Client: The target is a DUF732 domain-containing protein from Streptosporangiales: MLGATACGSEGGTSASSARPSKSSSAQAPKREAPIETGIPPSPGARARAAYLAALQAIDPEIVHGKPDKAIDRGRNQCTSVKSRPGDRAYLLKTTNIRFTAPGHSQGFGAAKAQRILKAVRAYICPTY

The starting minibinder is: QDFEFASSREQEIYQIAEDIYELFNGRGSERFLRFRNRLLDFLIERPGASSDDIFDFIFRYFFQ

Predicted starting complex, target first:
């Protein structure tokens, strides 16, 4: 029954009342960290879930049962993204330093650090 | 390839900062998140800093 998307006004069944409850555009965090610190707030529920799922897909040990800590590590990494957004070597280095786990005290390595950084940029500080 | 500090000592010091973070229930705490950022910047800017230099930095940060 989606054919009512024609341009017409009422003929198109605006349906605006039928589904307006929430366009759920809260996936991206809307609250920006203060510029001076560059630490963004914790992500909203959808961005949080997507972030944690992305980390699990990279390596379950990245979160290792501590999702709030993984989020805070991402928030810290966002300050490096804000400070040097184009310095890939620096961003990979700081990601690998910040994200450790038992059995990975030296980090997860450059390849996984790159994927972690991508998840951080996508879900924790997408506007940086 | 490995984007680590010059030695495992610096990585271990950063892990100690995480332990302090957990001890104070610093999850989401802006103060401890800022501390971790400042410690990381210090360690990157001063590779090979002595233990005394690092303790001095941490002490001054909390009593600044």
């Amino acid at each position: 029954m989606l054919g009512a998307t024609a341009c017409g006004s009422e003929g198109g069944t605006s349906a605006s009342s039928a589904r307006p409850s929430k366009s759920s555009s809260a996936q991206a965090p809307k609250r920006e960290a203060p510029i001076e610190t560059g630490i963004p707030p914790s992500p909203g529920a959808r961005a949080r879930a997507a972030y944690l799922a992305a980390l699990q897909a990279i390596d379950p040990e990245i979160v290792h049962g501590k999702p709030d800590k993984a989020i805070d590590r991402g928030r810290n990494q966002c300050t490096s993204v804000k400070s040097r957004p184009g310095d890939r070597a620096y961003l990979l280095k700081t990601t690998n330093i910040r994200f450790t786990a038992p059995g990975h005290s030296q980090g997860f390595g450059a390849a996984k650090a790159q994927r972690i950084l991508k998840a951080v940029r996508a879900y924790i500080c997408p506007t940086y | 390839q490995d984007f680590e500090f010059a030695s495992s000592r610096e990585q271990e010091i950063y892990q100690i900062a995480e332990d302090i973070y957990e001890l104070f229930n610093g999850r989401g705490s802006e103060r401890f998140l800022r501390f971790r950022n400042r410690l990381l910047d210090f360690l990157i800017e001063r590779p090979g800093a002595s233990s005394d230099d690092i303790f001095d930095f941490i002490f001054r940060y909390f009593f600044q």

Consultant: All structures and binding effects here are computed rather than measured, so they may be mistaken.

Client: What do Q11P, E22K and L33V do to the binder?

Consultant: Together they are predicted to weaken binding sharply, leaving no reliable pose. In the starting design, Gln11 touches target Gln106, Glu22 pairs with target Lys66 and Lys69, and Leu33 rests against target Ile39, Asp72 and Asn76. Proline could disrupt the first helix, lysine reverses a complementary charge, and valine has less reach.

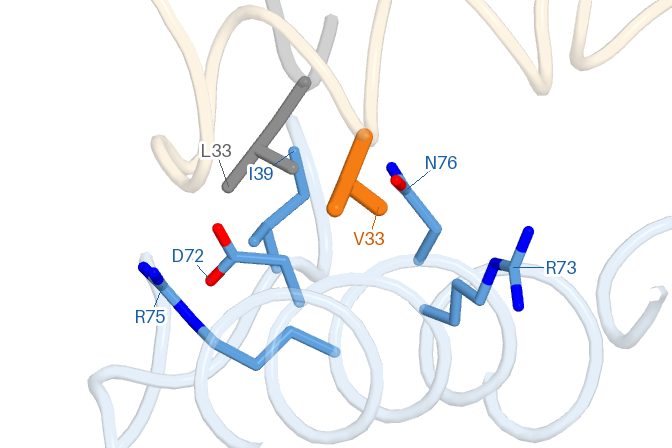
L33V, overlaid on the earlier pose near target Ile39, Asp72 and Asn76, with the old side chain gray, the new orange and target residues blue. Only one of the repeated predictions is pictured each time, with dashes for its possible hydrogen bonds; the description keeps to bonds found in a majority of the models.

Client: What about Y21R with E30Q?

Consultant: This variant is predicted to weaken binding greatly, and its placement is uncertain. Tyr21 lies against target Asp72 and hydrogen-bonds to it, while Glu30 forms a salt bridge with target Arg75. Losing either the ring or the negative charge could matter.

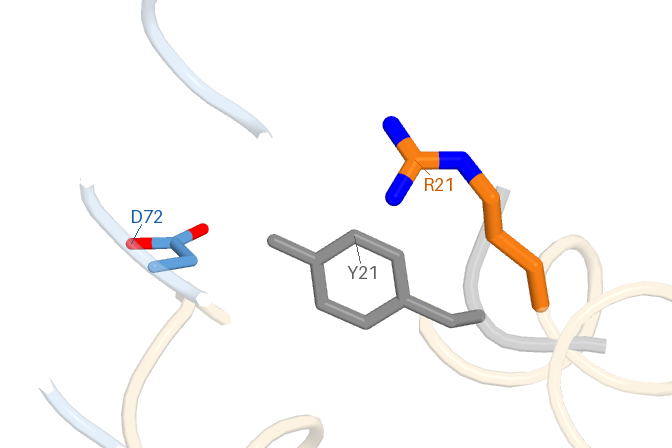
Y21R, overlaid on the earlier pose beside target Asp72.

Client: And E18R with L33I?

Consultant: The pair is predicted to weaken binding severely, with no dependable pose. Glu18 bridges target Lys69 and Arg73, which would probably repel arginine. Isoleucine's different branching may also fit poorly.

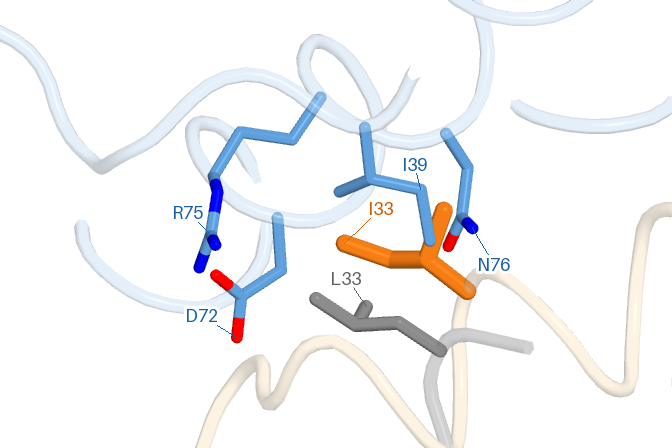
L33I, overlaid on the earlier pose near target Ile39, Asp72 and Asn76.

Client: How does L40Y fare?

Consultant: It alone is predicted to weaken binding substantially, and no convincing pose emerges. Leu40, on the binder's second helix, nestles against target Thr94, Ile97 and Arg98. Tyrosine may be too bulky and polar for that spot.

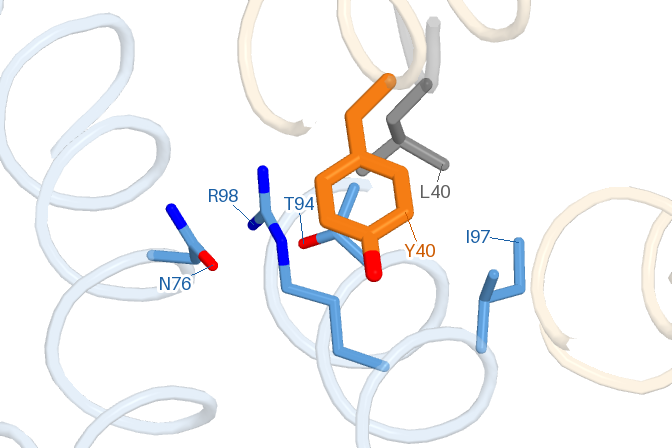
L40Y with target Thr94, Ile97 and Arg98.

Client: Suppose L33I comes with D41P?

Consultant: That is predicted to weaken binding, leaving the pose unresolved. Asp41 only grazes target Tyr90, so I suspect proline's effect on the second helix, or the reshaped side chain at 33.

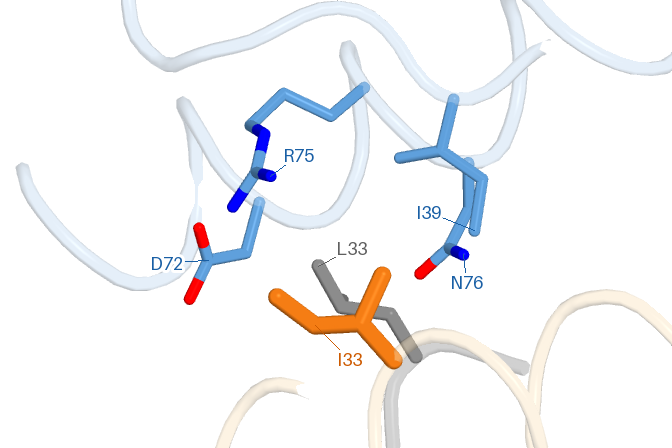
L33I with target Ile39, Asp72 and Asn76.

Client: What happens with F24R?

Consultant: It is predicted to weaken binding, with no trustworthy placement. Phe24 has no lasting target contact, so the interface offers no explanation. Its ring might support the binder's own fold.

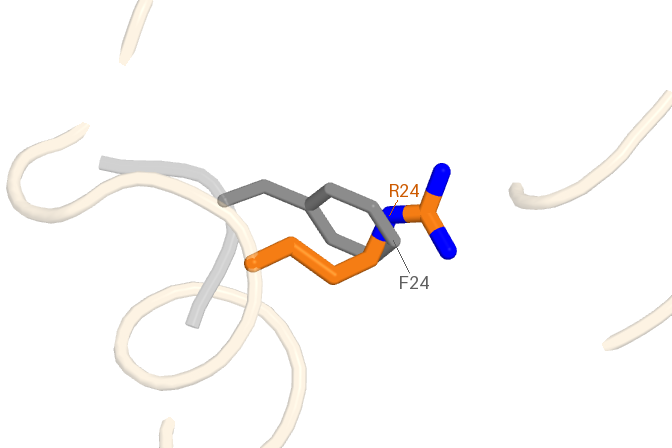
F24R, with no target residue near enough to draw.

Client: And L33Q?

Consultant: By itself it is predicted to weaken binding dramatically, and the pose becomes uncertain. Leu33 sits against target Ile39, Asp72 and Asn76, its backbone hydrogen-bonding to Asn76. Glutamine retains that backbone, so leucine's nonpolar shape is probably what counts.

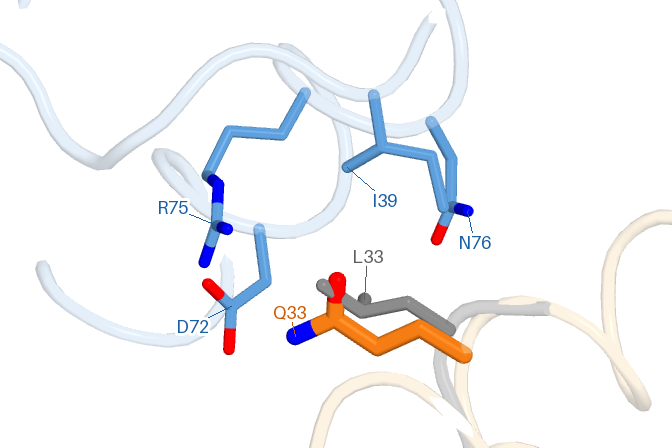
L33Q, overlaid on the earlier pose near target Ile39, Asp72 and Asn76.

Client: What about S7V, Q11A and F35K?

Consultant: These are predicted to strengthen binding greatly, and the variant becomes the working design. Val7 reaches target Lys93, where serine had no steady partner, and Ala11 keeps contact with target Gln106. Position 35 stays off the interface. The binder shifts, bringing Ser8, Glu10 and Glu12 against target Gln106, Ile97 and Ser105 respectively. Binder Arg36 moves away from the like-charged target Arg73, though Asn37 stops resting against target Asn76. Compact nonpolar side chains may seat the first helix better, but no mutation can be credited individually.

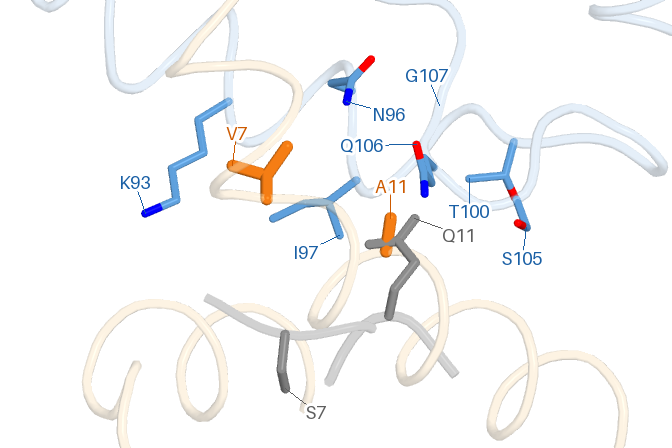
Q11A and S7V with target Lys93, Ile97, Ser105 and Gln106.

Client: How do E4D and E30K affect that design?

Consultant: They are predicted to weaken binding sharply, leaving no reliable pose. Glu4 hydrogen-bonds to the backbone of target Ala110, which shorter aspartate may miss. Lys30 would put a positive charge where glutamate pairs with target Arg75.

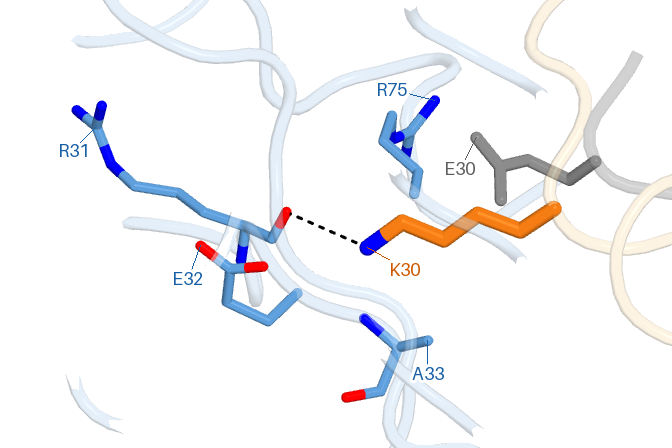
E30K with target Arg31, Glu32 and Arg75.

Client: And E12N with L40D?

Consultant: This combination is predicted to weaken binding severely, and cannot be placed with confidence. Glu12 hydrogen-bonds to target Ser105, perhaps beyond asparagine's reach. Aspartate at 40 replaces leucine's nonpolar contact with target Thr94, Ile97 and Arg98 with a charge that is probably costly to bury.

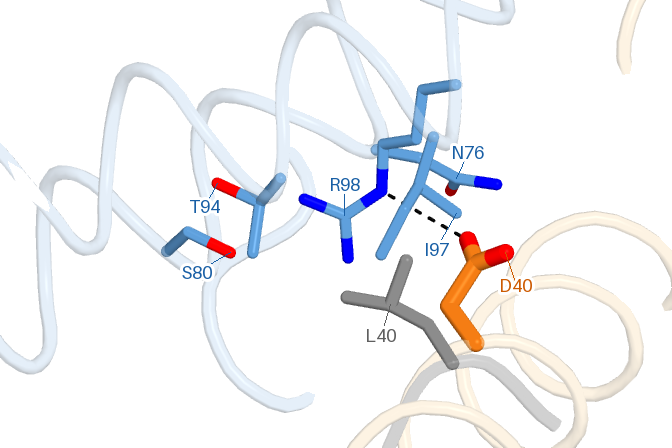
L40D with target Thr94, Ile97 and Arg98.

Client: What do E30Y and R36N do?

Consultant: They are predicted to weaken binding greatly, with the pose again in doubt. Tyrosine cannot supply Glu30's salt bridge to target Arg75, and asparagine may not reproduce Arg36's contact with target Asn76.

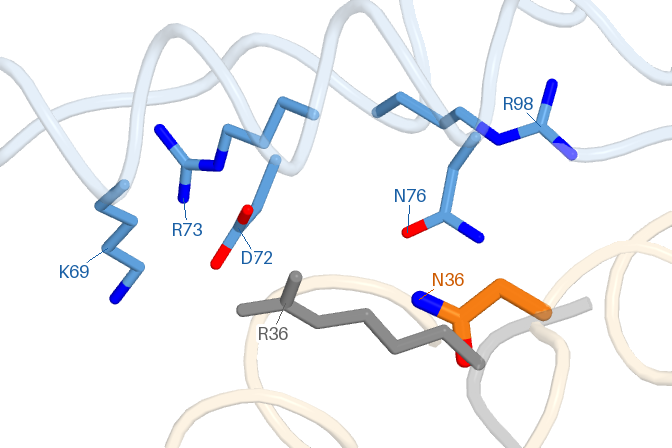
R36N, overlaid on the earlier pose near target Lys69, Arg73 and Asn76.

Client: What about F3E, R36I and I44L?

Consultant: The trio is predicted to weaken binding. Glu3 loses phenylalanine's contacts with target Leu92, Lys93 and Ala110. Ile36 only brushes target Asn76, and Leu44 keeps target Lys93 but loses Thr94. Binder residues 10 to 12 also give up contacts, and gains elsewhere apparently fail to compensate.

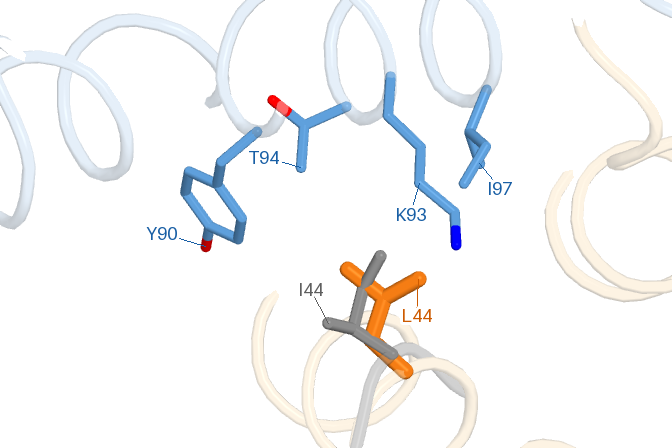
I44L with target Tyr90, Lys93 and Thr94.

Client: And R27Q?

Consultant: It is predicted to strengthen binding, so it joins the working design. In the binder's loop, Arg27 forms a salt bridge with target Asp68, whereas glutamine just skims target Lys69. The contacts don't explain the gain, although removing a positive charge near that lysine might help.

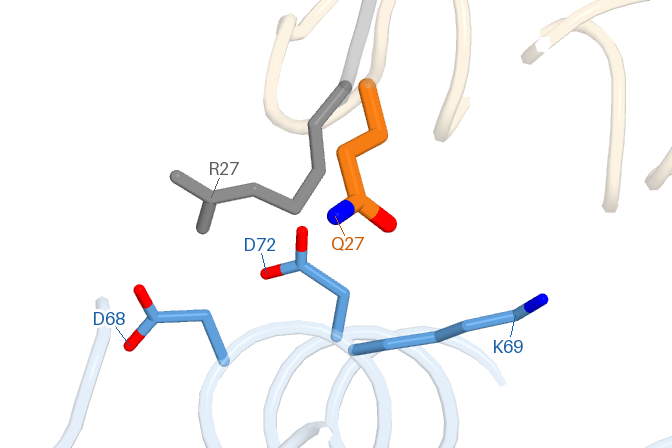
R27Q with target Asp68, Lys69 and Asp72.

Client: How about V7S, E18Q and R36S?

Consultant: Together they are predicted to weaken binding substantially. Neutral Gln18 loses the salt bridges to target Lys69 and Arg73, a plausible cause. Ser36 scarcely reaches target Asn76, where arginine rested. Ser7 grazes target Asn96 and Ile97, while Val7 has no steady contact in this comparison. The pose shifts, and binder Glu12 and Leu33 lose backbone hydrogen bonds to target Ser105 and Asn76 respectively.

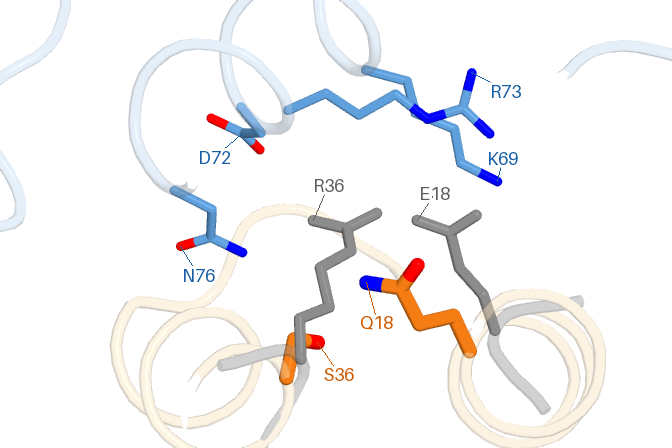
E18Q and R36S with target Lys69, Arg73 and Asn76.

Client: What comes of S8A with R34L?

Consultant: This variant is predicted to weaken binding considerably. Ala8 retains little of serine's contact with target Gln106. Leu34 settles against target Thr37 and Ile39, where arginine only brushed Ile39, and binder Arg36 trades close contact with target Asn76 for a hydrogen bond. These modest changes don't account for so large a loss.

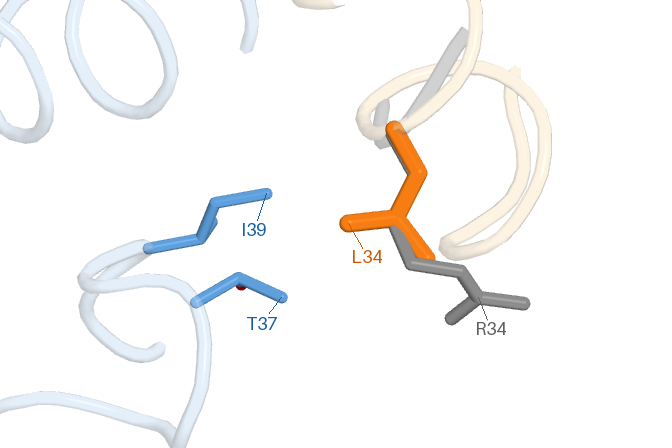
R34L with target Thr37 and Ile39.

Client: And F5Q, E12H and R34F?

Consultant: They are predicted to weaken binding. Gln5 abandons phenylalanine's contacts with target Leu92, Asn96 and Ala110. His12 holds target Ser105 but loses glutamate's hydrogen bond and contact with Gln106. Phe34, like arginine, hardly meets target Ile39, so the other mutations seem likelier causes.

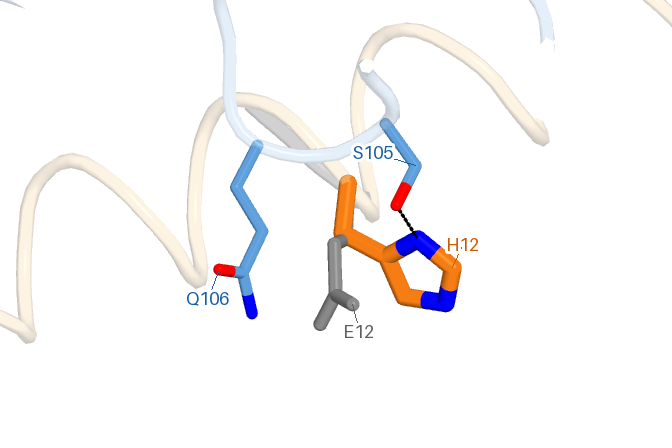
E12H with target Ser105 and Gln106.

Client: What about E4L with F32Y?

Consultant: The pair is predicted to strengthen binding, and both enter the working design. Leu4 loses glutamate's faint contact with target Ala110, and position 32 stays off the interface. Binder Phe3 gains contact with target Lys93, but Glu18 rests less closely against target Lys69, and Arg36 approaches the positive target Lys69 and Arg73. The contacts leave this gain unexplained.

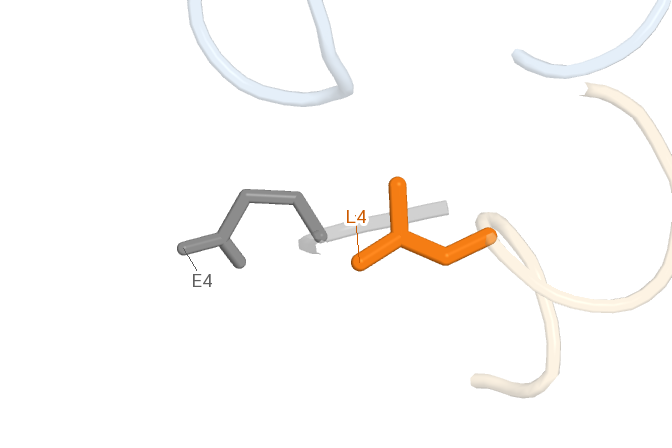
E4L, with the old binder overlaid on the new pose and no target residue near enough to draw.

Client: Which design is best overall?

Consultant: The one carrying E4L, S7V, Q11A, R27Q, F32Y and F35K, which is predicted to bind far more strongly than the start, with a confidently modelled interface: QDFLFAVSREAEIYQIAEDIYELFNGQGSERYLRKRNRLLDFLIERPGASSDDIFDFIFRYFFQ

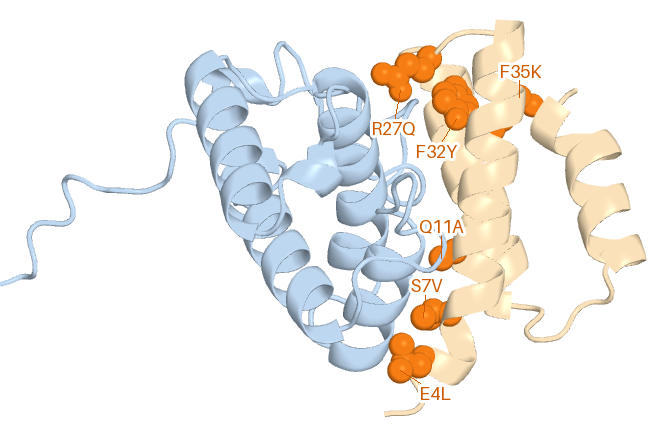
The final complex, with the target pale blue, the binder pale orange and side chains that differ from the start as orange spheres.

Client: What does this target want from a binder?

Consultant: The predictions favor leucine at binder position 33, against target Ile39 and Asp72, and at 40, against target Thr94, Ile97 and Arg98. Single mutations support both. They also favor neutral glutamine over arginine at 27, and phenylalanine over arginine at 24, away from the interface.

Evidence from combined mutations is less certain. It favors glutamates at 18, 22 and 30, facing target Lys69, Arg73 and Arg75, and phenylalanines at 3 and 5 near target Leu92. Compact Val7 and Ala11 appear to suit the first helix, with Ser8 and Glu12 meeting the target's Ser105–Gln106 loop. Binder Tyr14 and Ile44 add nonpolar contact, while Gln15, Arg36 and Asn37 supply hydrogen bonds, though none is tested alone.

The predictions argue against prolines within the helices, removing or reversing the charges that face the target's basic residues, a polar or differently branched side chain at 33, and a bulky or charged one at 40.